Designing a minibinder against a type I restriction-modification specificity protein

The target is a bacterial protein containing a type I restriction-modification DNA specificity domain. Its binding site lies mainly along its C-terminal helical stretch and includes its N-terminus.

Target sequence: MAKTIFKEMFPNVNEGTDEIGSYIKNYDRNRKPLSKKQRSQIPGKYRYIGATSVNDYINKYNFDGIYLLLGEDGTVQDQNGFPILQYIHGRFWPNNHAHVLQGKNVSTEWLYLFFLQRNIKGIVTGAVQKKISQRNLNSLTIKAPDDCELTRFDSRMKPIFSKIRSLEDENIILSKLKQELLEHYF

Starting binder, with 68 residues and three helices: QVEKLLKEFSKRARGLKPQEAKAYAEELSRKVDKFSPEEKREFKTRVTLILDQLQGENPQFFSGLLNQ

Predicted structure:
């Protein structure tokens, strides 16, 4: 549904000479990576999130909101050359192996759907240790989206992404219930 | 008795609020303490399967919202 709507409304988004960097807020300088030893000293309920998945749970967070994580080094693309993406909401602590992004003059949801369909093989550098640098990420060319279409898109996306966030929240609650049952009462 | 508690669990787990998880686990523990060892093993196995099923459905809905 969301991908189809994005393709219908922005069919030429991969064409043009504008740079996607104009539509990205990058929060990489706000990352504060923690070693495994440091994390083992502060266990808790907040997600510590790596390039591809949640790696640990710790007792503090430094981000709270809706963010897009994009793999920066290590595993940076899937088998077809598309980026490794995580749509994250709520309180979390990212490591330094994923770019931490929001939309700028576009919604974070628009930016997420853009990257879901954008092949990034051409901006991956390195032989053994693959990387997507901030500079190369920002240099991807697009056809600048129209503000009127962005407003319509966001309106159509609002109920869809509200449900997506609700599903994530429900699984967090179910995981806590499972933990309580298995560790303390069975 | 096990089947009745499992049906109740299936319904209530979906609507659980974050602050209720510990209290509900305590409630279940007290009821399960009255079961035979065999019934306790059956309940634990089946409640784990129910939780795994519920958590597995949500990524499928998420994928559907993106792709359909």
């Amino acid at each position: 549904m969301a991908k189809t709507i994005f393709k219908e409304m922005f069919p030429n988004v991969n064409e043009g000479t504008d740079e996607i960097g104009s539509y990205i807020k990058n929060y990489d300088r706000n990352r504060k990576p923690l070693s495994k030893k440091q994390r083992s000293q502060i266990p808790g309920k907040y997600r510590y999130i790596g390039a591809t998945s949640v790696n640990d749970y710790i007792n503090k967070y430094n981000f709270d909101g809706i963010y897009l994580l994009l793999g920066e080094d290590g595993t940076v693309q899937d088998q077809n050359g598309f980026p490794i993406l995580q749509y994250i909401h709520g309180r979390f602590w990212p490591n330094n192996h994923a770019h931490v992004l929001q939309g700028k003059n576009v919604s974070t949801e628009w930016l997420y759907l853009f990257f879901l369909q954008r092949n990034i093989k051409g901006i991956v550098t390195g032989a053994v240790q693959k990387k997507i640098s901030q500079r190369n990420l920002n240099s991807l060319t697009i056809k600048a989206p129209d503000d009127c279409e962005l407003t319509r898109f966001d309106s159509r996306m609002k109920p869809i992404f509200s449900k997506i966030r609700s599903l994530e929240d429900e699984n967090i609650i179910l995981s806590k219930l499972k933990q309580e049952l298995l560790e303390h009462y069975f | 008795q096990v089947e009745k508690l499992l049906k109740e669990f299936s319904k209530r787990a979906r609507g659980l609020k974050p602050q209720e998880a510990k209290a509900y686990a305590e409630e279940l523990s007290r009821k399960v303490d009255k079961f035979s060892p065999e019934e306790k093993r059956e309940f634990k196995t089946r409640v784990t399967l129910i939780l795994d099923q519920l958590q597995g459905e949500n990524p499928q809905f998420f994928s559907g919202l993106l792709n359909q």

All structures and binding effects here are computed, and none has been checked by experiment. Each design is compared with the current lead, initially the starting binder.

1. What does L65F do near the end of binder helix 3, where leucine touches target I160, K163 and I164? Result: The swap is predicted to be damaging and is dropped. Phenylalanine keeps those neighbors and adds target L167, so the contacts do not explain the setback.

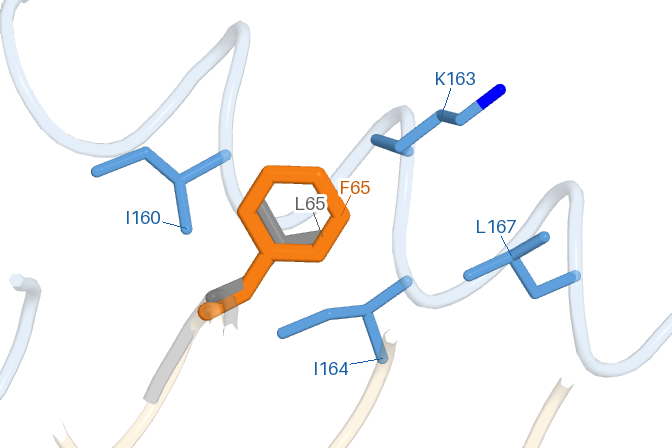
L65F beside target I160, K163, I164 and L167, with the old side chain gray, the new one orange and target residues blue. Throughout, dashed lines are the polar contacts of just the one model drawn; the text follows the consensus of the predictions, so the two can differ.

2. Binder L66 rests against target Y112, and its backbone hydrogen-bonds to target M1, A2 and K3. How does L66K fare? Result: It is predicted to be severely damaging and is discarded. No reliable bound arrangement emerges, perhaps because a charge suits this largely nonpolar patch poorly.

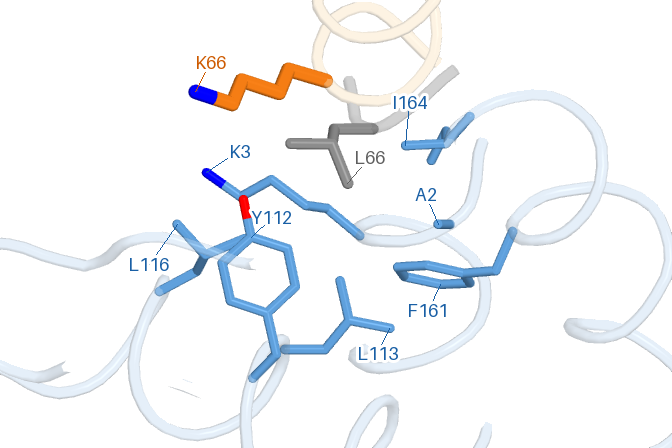
L66K near target K3, Y112, F161 and I164.

3. What follows from T48I in binder helix 3, where threonine only grazes target K178 and L182? Result: This swap is predicted to be advantageous, and the design becomes the current lead. Isoleucine settles against both residues, probably offering a better nonpolar match for the leucine and the lysine's hydrocarbon stem.

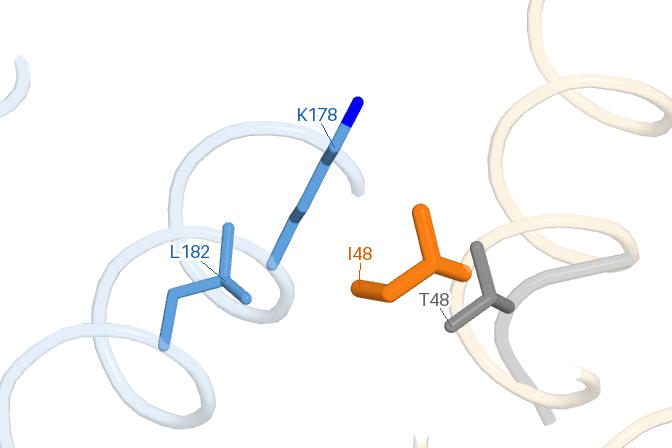
T48I beside target K178 and L182.

4. In binder helix 2, A25 sits against target L181 and Y185. What does A25I change? Result: The predicted effect is damaging, so alanine stays. Isoleucine meets target L177, E180 and L181 but leaves Y185, which also loses its hydrogen bond from binder E26. The added bulk may shift the helix.

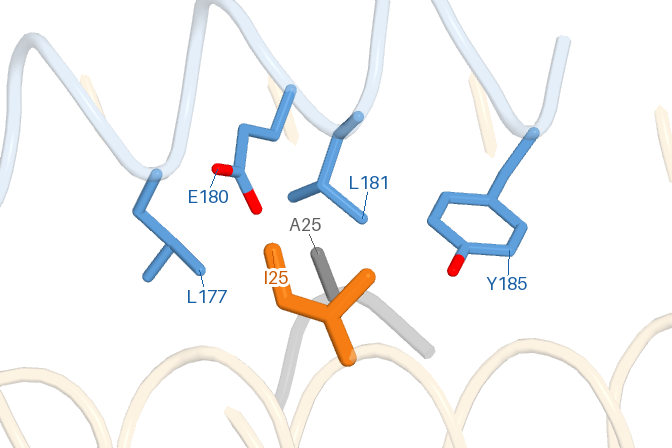
A25I among target L177, E180, L181 and Y185.

5. Binder loop residue R14 forms a salt bridge with target E170. What happens with R14Q? Result: The swap is predicted to be severely damaging and is rejected. Shorter, neutral glutamine hardly reaches E170, suggesting that the charge pair matters.

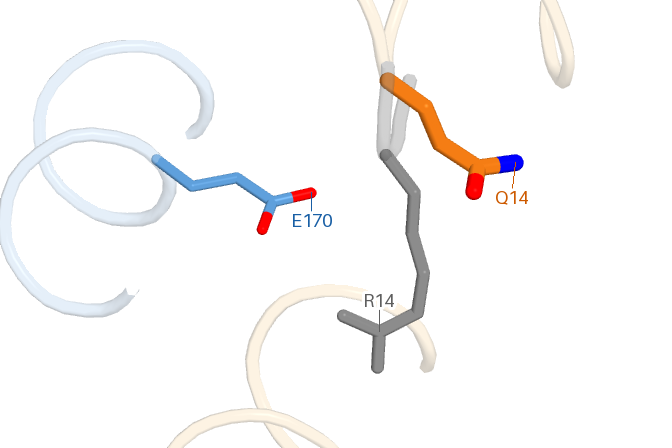
R14Q beside target E170.

6. How do A25L and Q55R fare together? Binder A25 touches target L181 and Y185, while Q55, in helix 3, contacts target L174 and hydrogen-bonds to N171 and S175. Result: The pair is predicted to be severely damaging, and neither is kept. No dependable complex is modeled, and this design cannot separate the two effects.

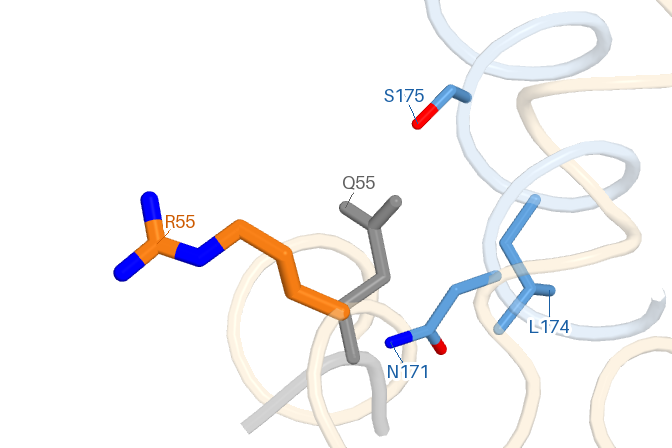
Q55R, overlaid on the current lead's pose, beside target N171, L174 and S175.

7. What does L66A do, given that binder L66 now touches target Y112 and L116 and bonds to the target's N-terminal backbone? Result: A severely damaging effect is predicted, and leucine stays. Alanine retains only the backbone bond to target K3, and binder L65 and N67 also lose hydrogen bonds. In this lead, leucine may steady the binder's tail.

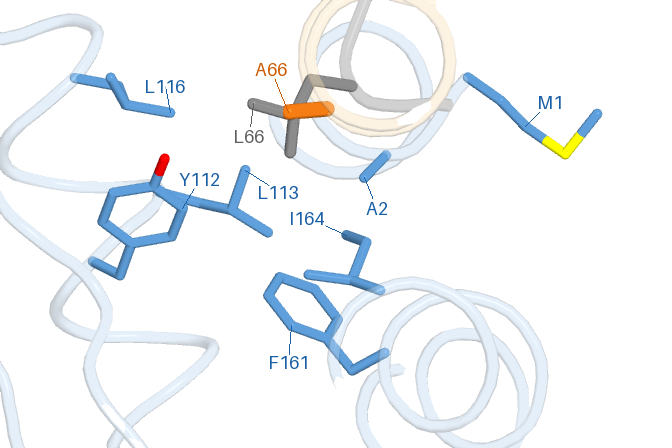
L66A near target M1, A2, Y112 and L116.

8. Midway along binder helix 3, L51 lies against target L174 and K178. What comes of L51W? Result: Tryptophan is predicted to be severely damaging and is set aside. The binder has no convincing placement, possibly because the large ring cannot fit between the helices.

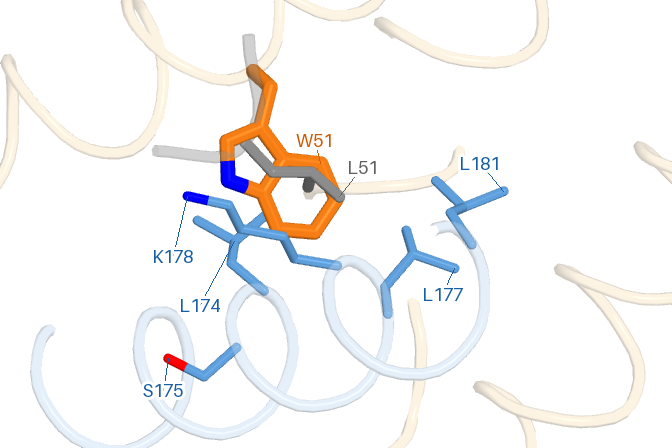
L51W among target L174, L177, K178 and L181.

9. What happens when Y24F accompanies F62I? Binder Y24, in helix 2, touches target L177, and F62, in helix 3, touches target Y112 and I164. Result: Together they are predicted to be advantageous, and both enter the current lead. F24 keeps the L177 contact, I62 meets target I164 and L167, and binder L66 now rests on target F161 and I164. The nonpolar surfaces may fit better, though neither swap can be credited alone.

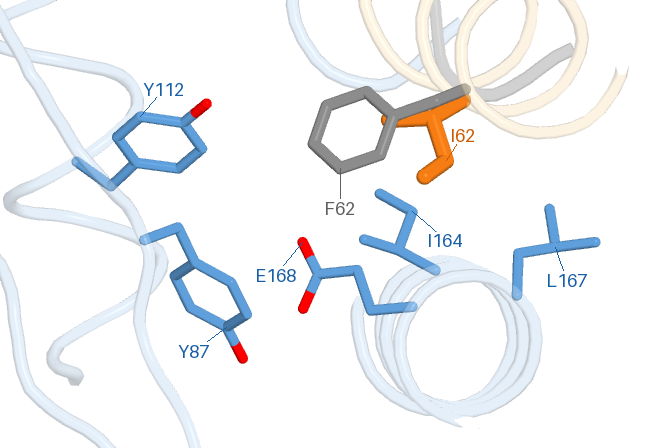
F62I near target Y112, I164 and L167.

10. What does Q55R do by itself, replacing the glutamine that hydrogen-bonds to target N171 and S175? Result: It is predicted to be tolerated, with no clear change, and the lead stands. Arginine preserves most contacts but brings its positive charge near target K178. This points toward A25L as the problem in design 6, although the lead has since changed.

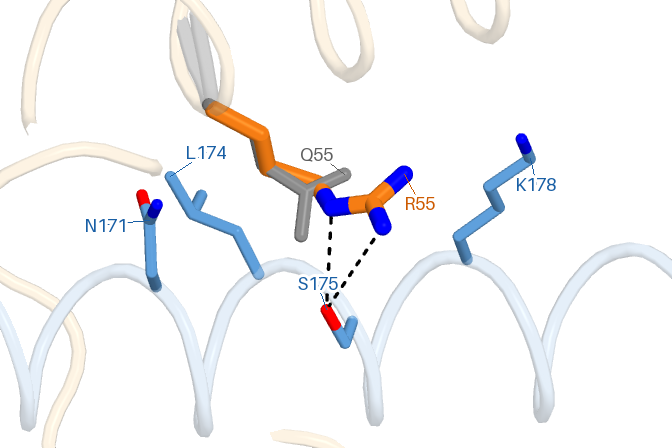
Q55R beside target N171, L174, S175 and K178.

11. Binder R41, in helix 3, has no lasting contact with the target. How does the charge reversal R41E fare? Result: The swap is predicted to be tolerated but neutral, and is not adopted. Glutamate likewise finds no steady partner, which probably explains the indifference.

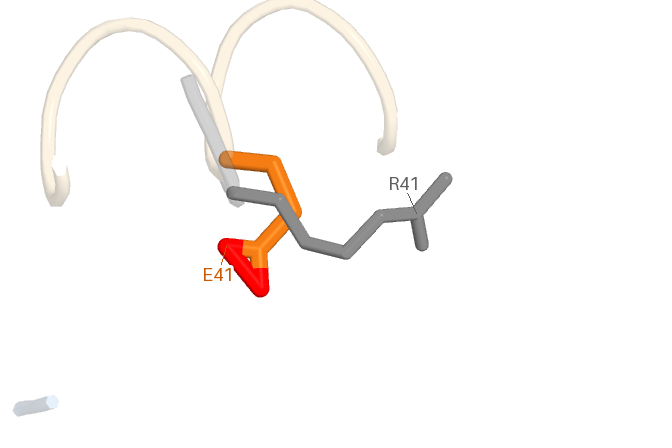
R41E, with no target residue near enough to show.

12. Near the binder's C-terminus, N67 hydrogen-bonds to target K3. What follows from N67H? Result: Histidine is predicted to be tolerated without benefit, so asparagine remains. The ring leans against K3 instead, suggesting that this hydrogen bond is replaceable.

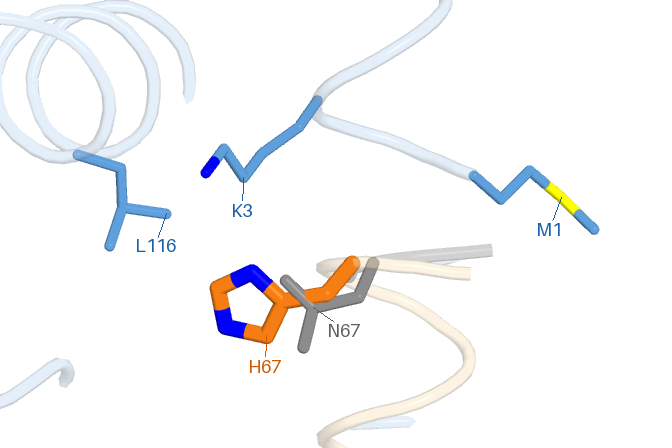
N67H near target M1, K3 and L116.

13. What does L51R do where the binder's leucine meets target L174 and K178? Result: It is predicted to be severely damaging and is discarded. Modeling yields no trustworthy complex. A long, positive side chain probably suits neither the snug nonpolar space nor the nearby lysine.

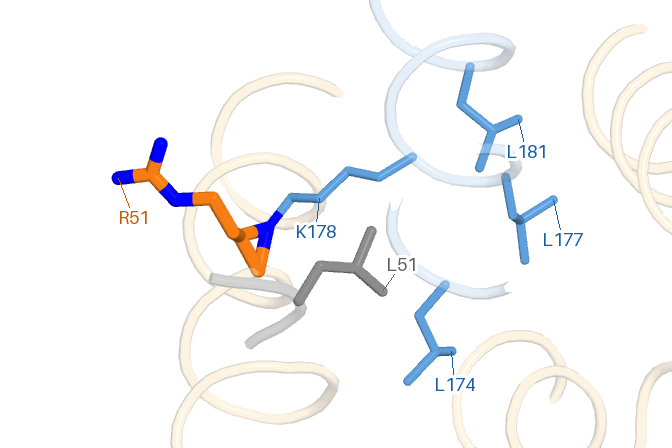
L51R among target L174, L177, K178 and L181.

14. Binder L65 now contacts target K163 and I164, with backbone bonds to M1 and A2. How does L65M compare? Result: The swap is predicted to be tolerated, about level with the lead, which stays. Methionine reproduces those contacts, and its flexible chain may fit more easily than phenylalanine's ring.

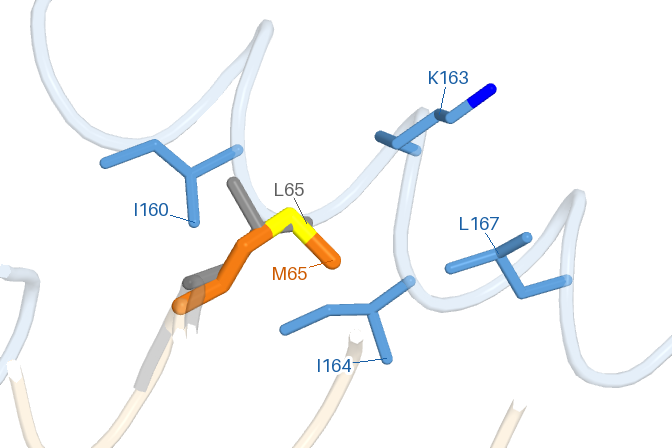
L65M beside target I160, K163, I164 and L167.

15. What comes of pairing F61L with L66A in helix 3? Binder F61 touches target L167, and L66 touches target F161, I164 and the N-terminal backbone. Result: The pair is predicted to be tolerated, with no net change, and is not carried forward. L61 still meets L167, while A66 keeps only its backbone bond to target K3. The contrast with design 7 could reflect F61L or the changed lead; the contacts do not settle it.

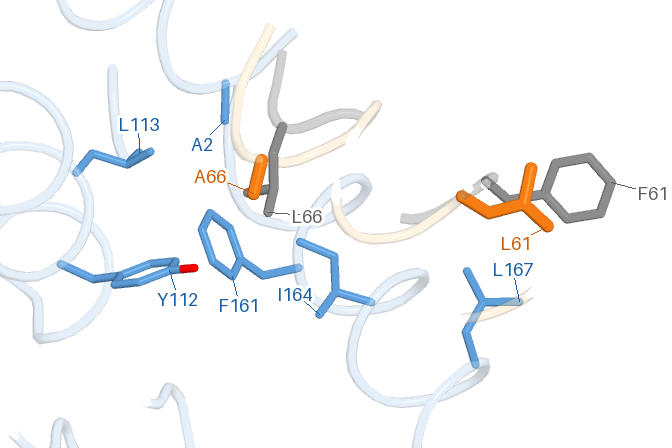
F61L and L66A near target F161, I164 and L167.

16. What if S29K accompanies L66A? Binder S29, in helix 2, lies against target Y185, and L66 against target F161 and I164. Result: This combination is predicted to be damaging and is dropped. Lysine still touches Y185, while alanine again gives up the nonpolar contacts and some backbone bonds. Design 15 tolerates similar losses, so the cause remains uncertain.

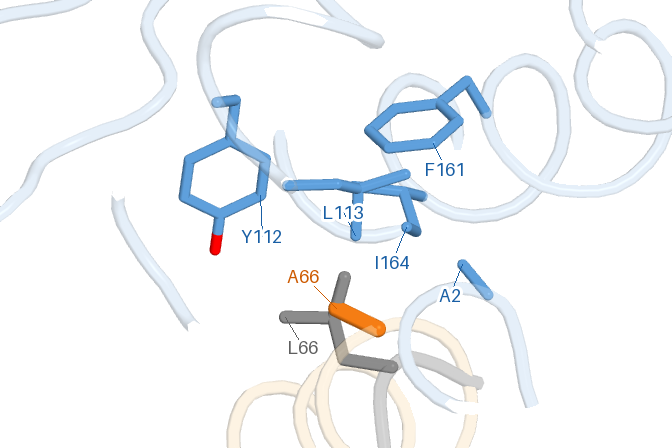
L66A near target A2, Y112, F161 and I164.

The best overall is design 9, which carries T48I, Y24F and F62I and is predicted to bind far better than the starting binder.

Final sequence: QVEKLLKEFSKRARGLKPQEAKAFAEELSRKVDKFSPEEKREFKTRVILILDQLQGENPQFISGLLNQ

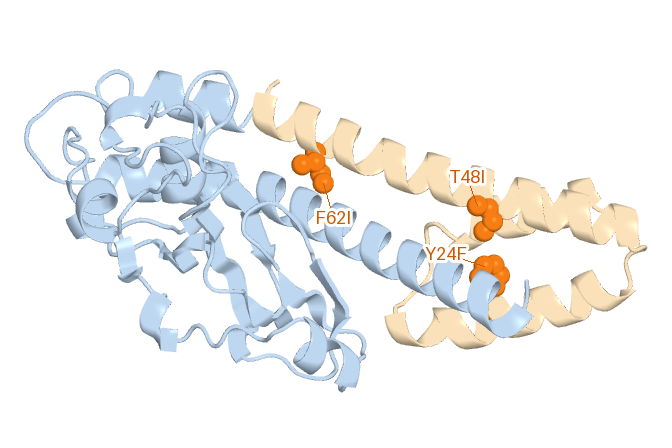
The final complex, with the target pale blue, the binder pale orange and the side chains changed by Y24F, T48I and F62I as orange spheres.

The predictions favor a nonpolar binder face running along the target from F161 to F186. On the binder, that means isoleucine at 48 against target K178 and L182, leucine at 51 against target L174 and K178, and a small alanine at 25 beside target L181 and Y185. Binder F24 and I62 are favored as a pair, and R14 supplies a seemingly important positive partner for target E170.

In the binder's tail, the models favor leucine or methionine at 65. Leucine is the safest choice at 66, where alanine is tolerated in only one setting. Binder positions 41, 55 and 67 show some latitude. The predictions argue against tryptophan or arginine at 51, added bulk at 25, phenylalanine at 65, lysine at 66 and removing the charge at 14.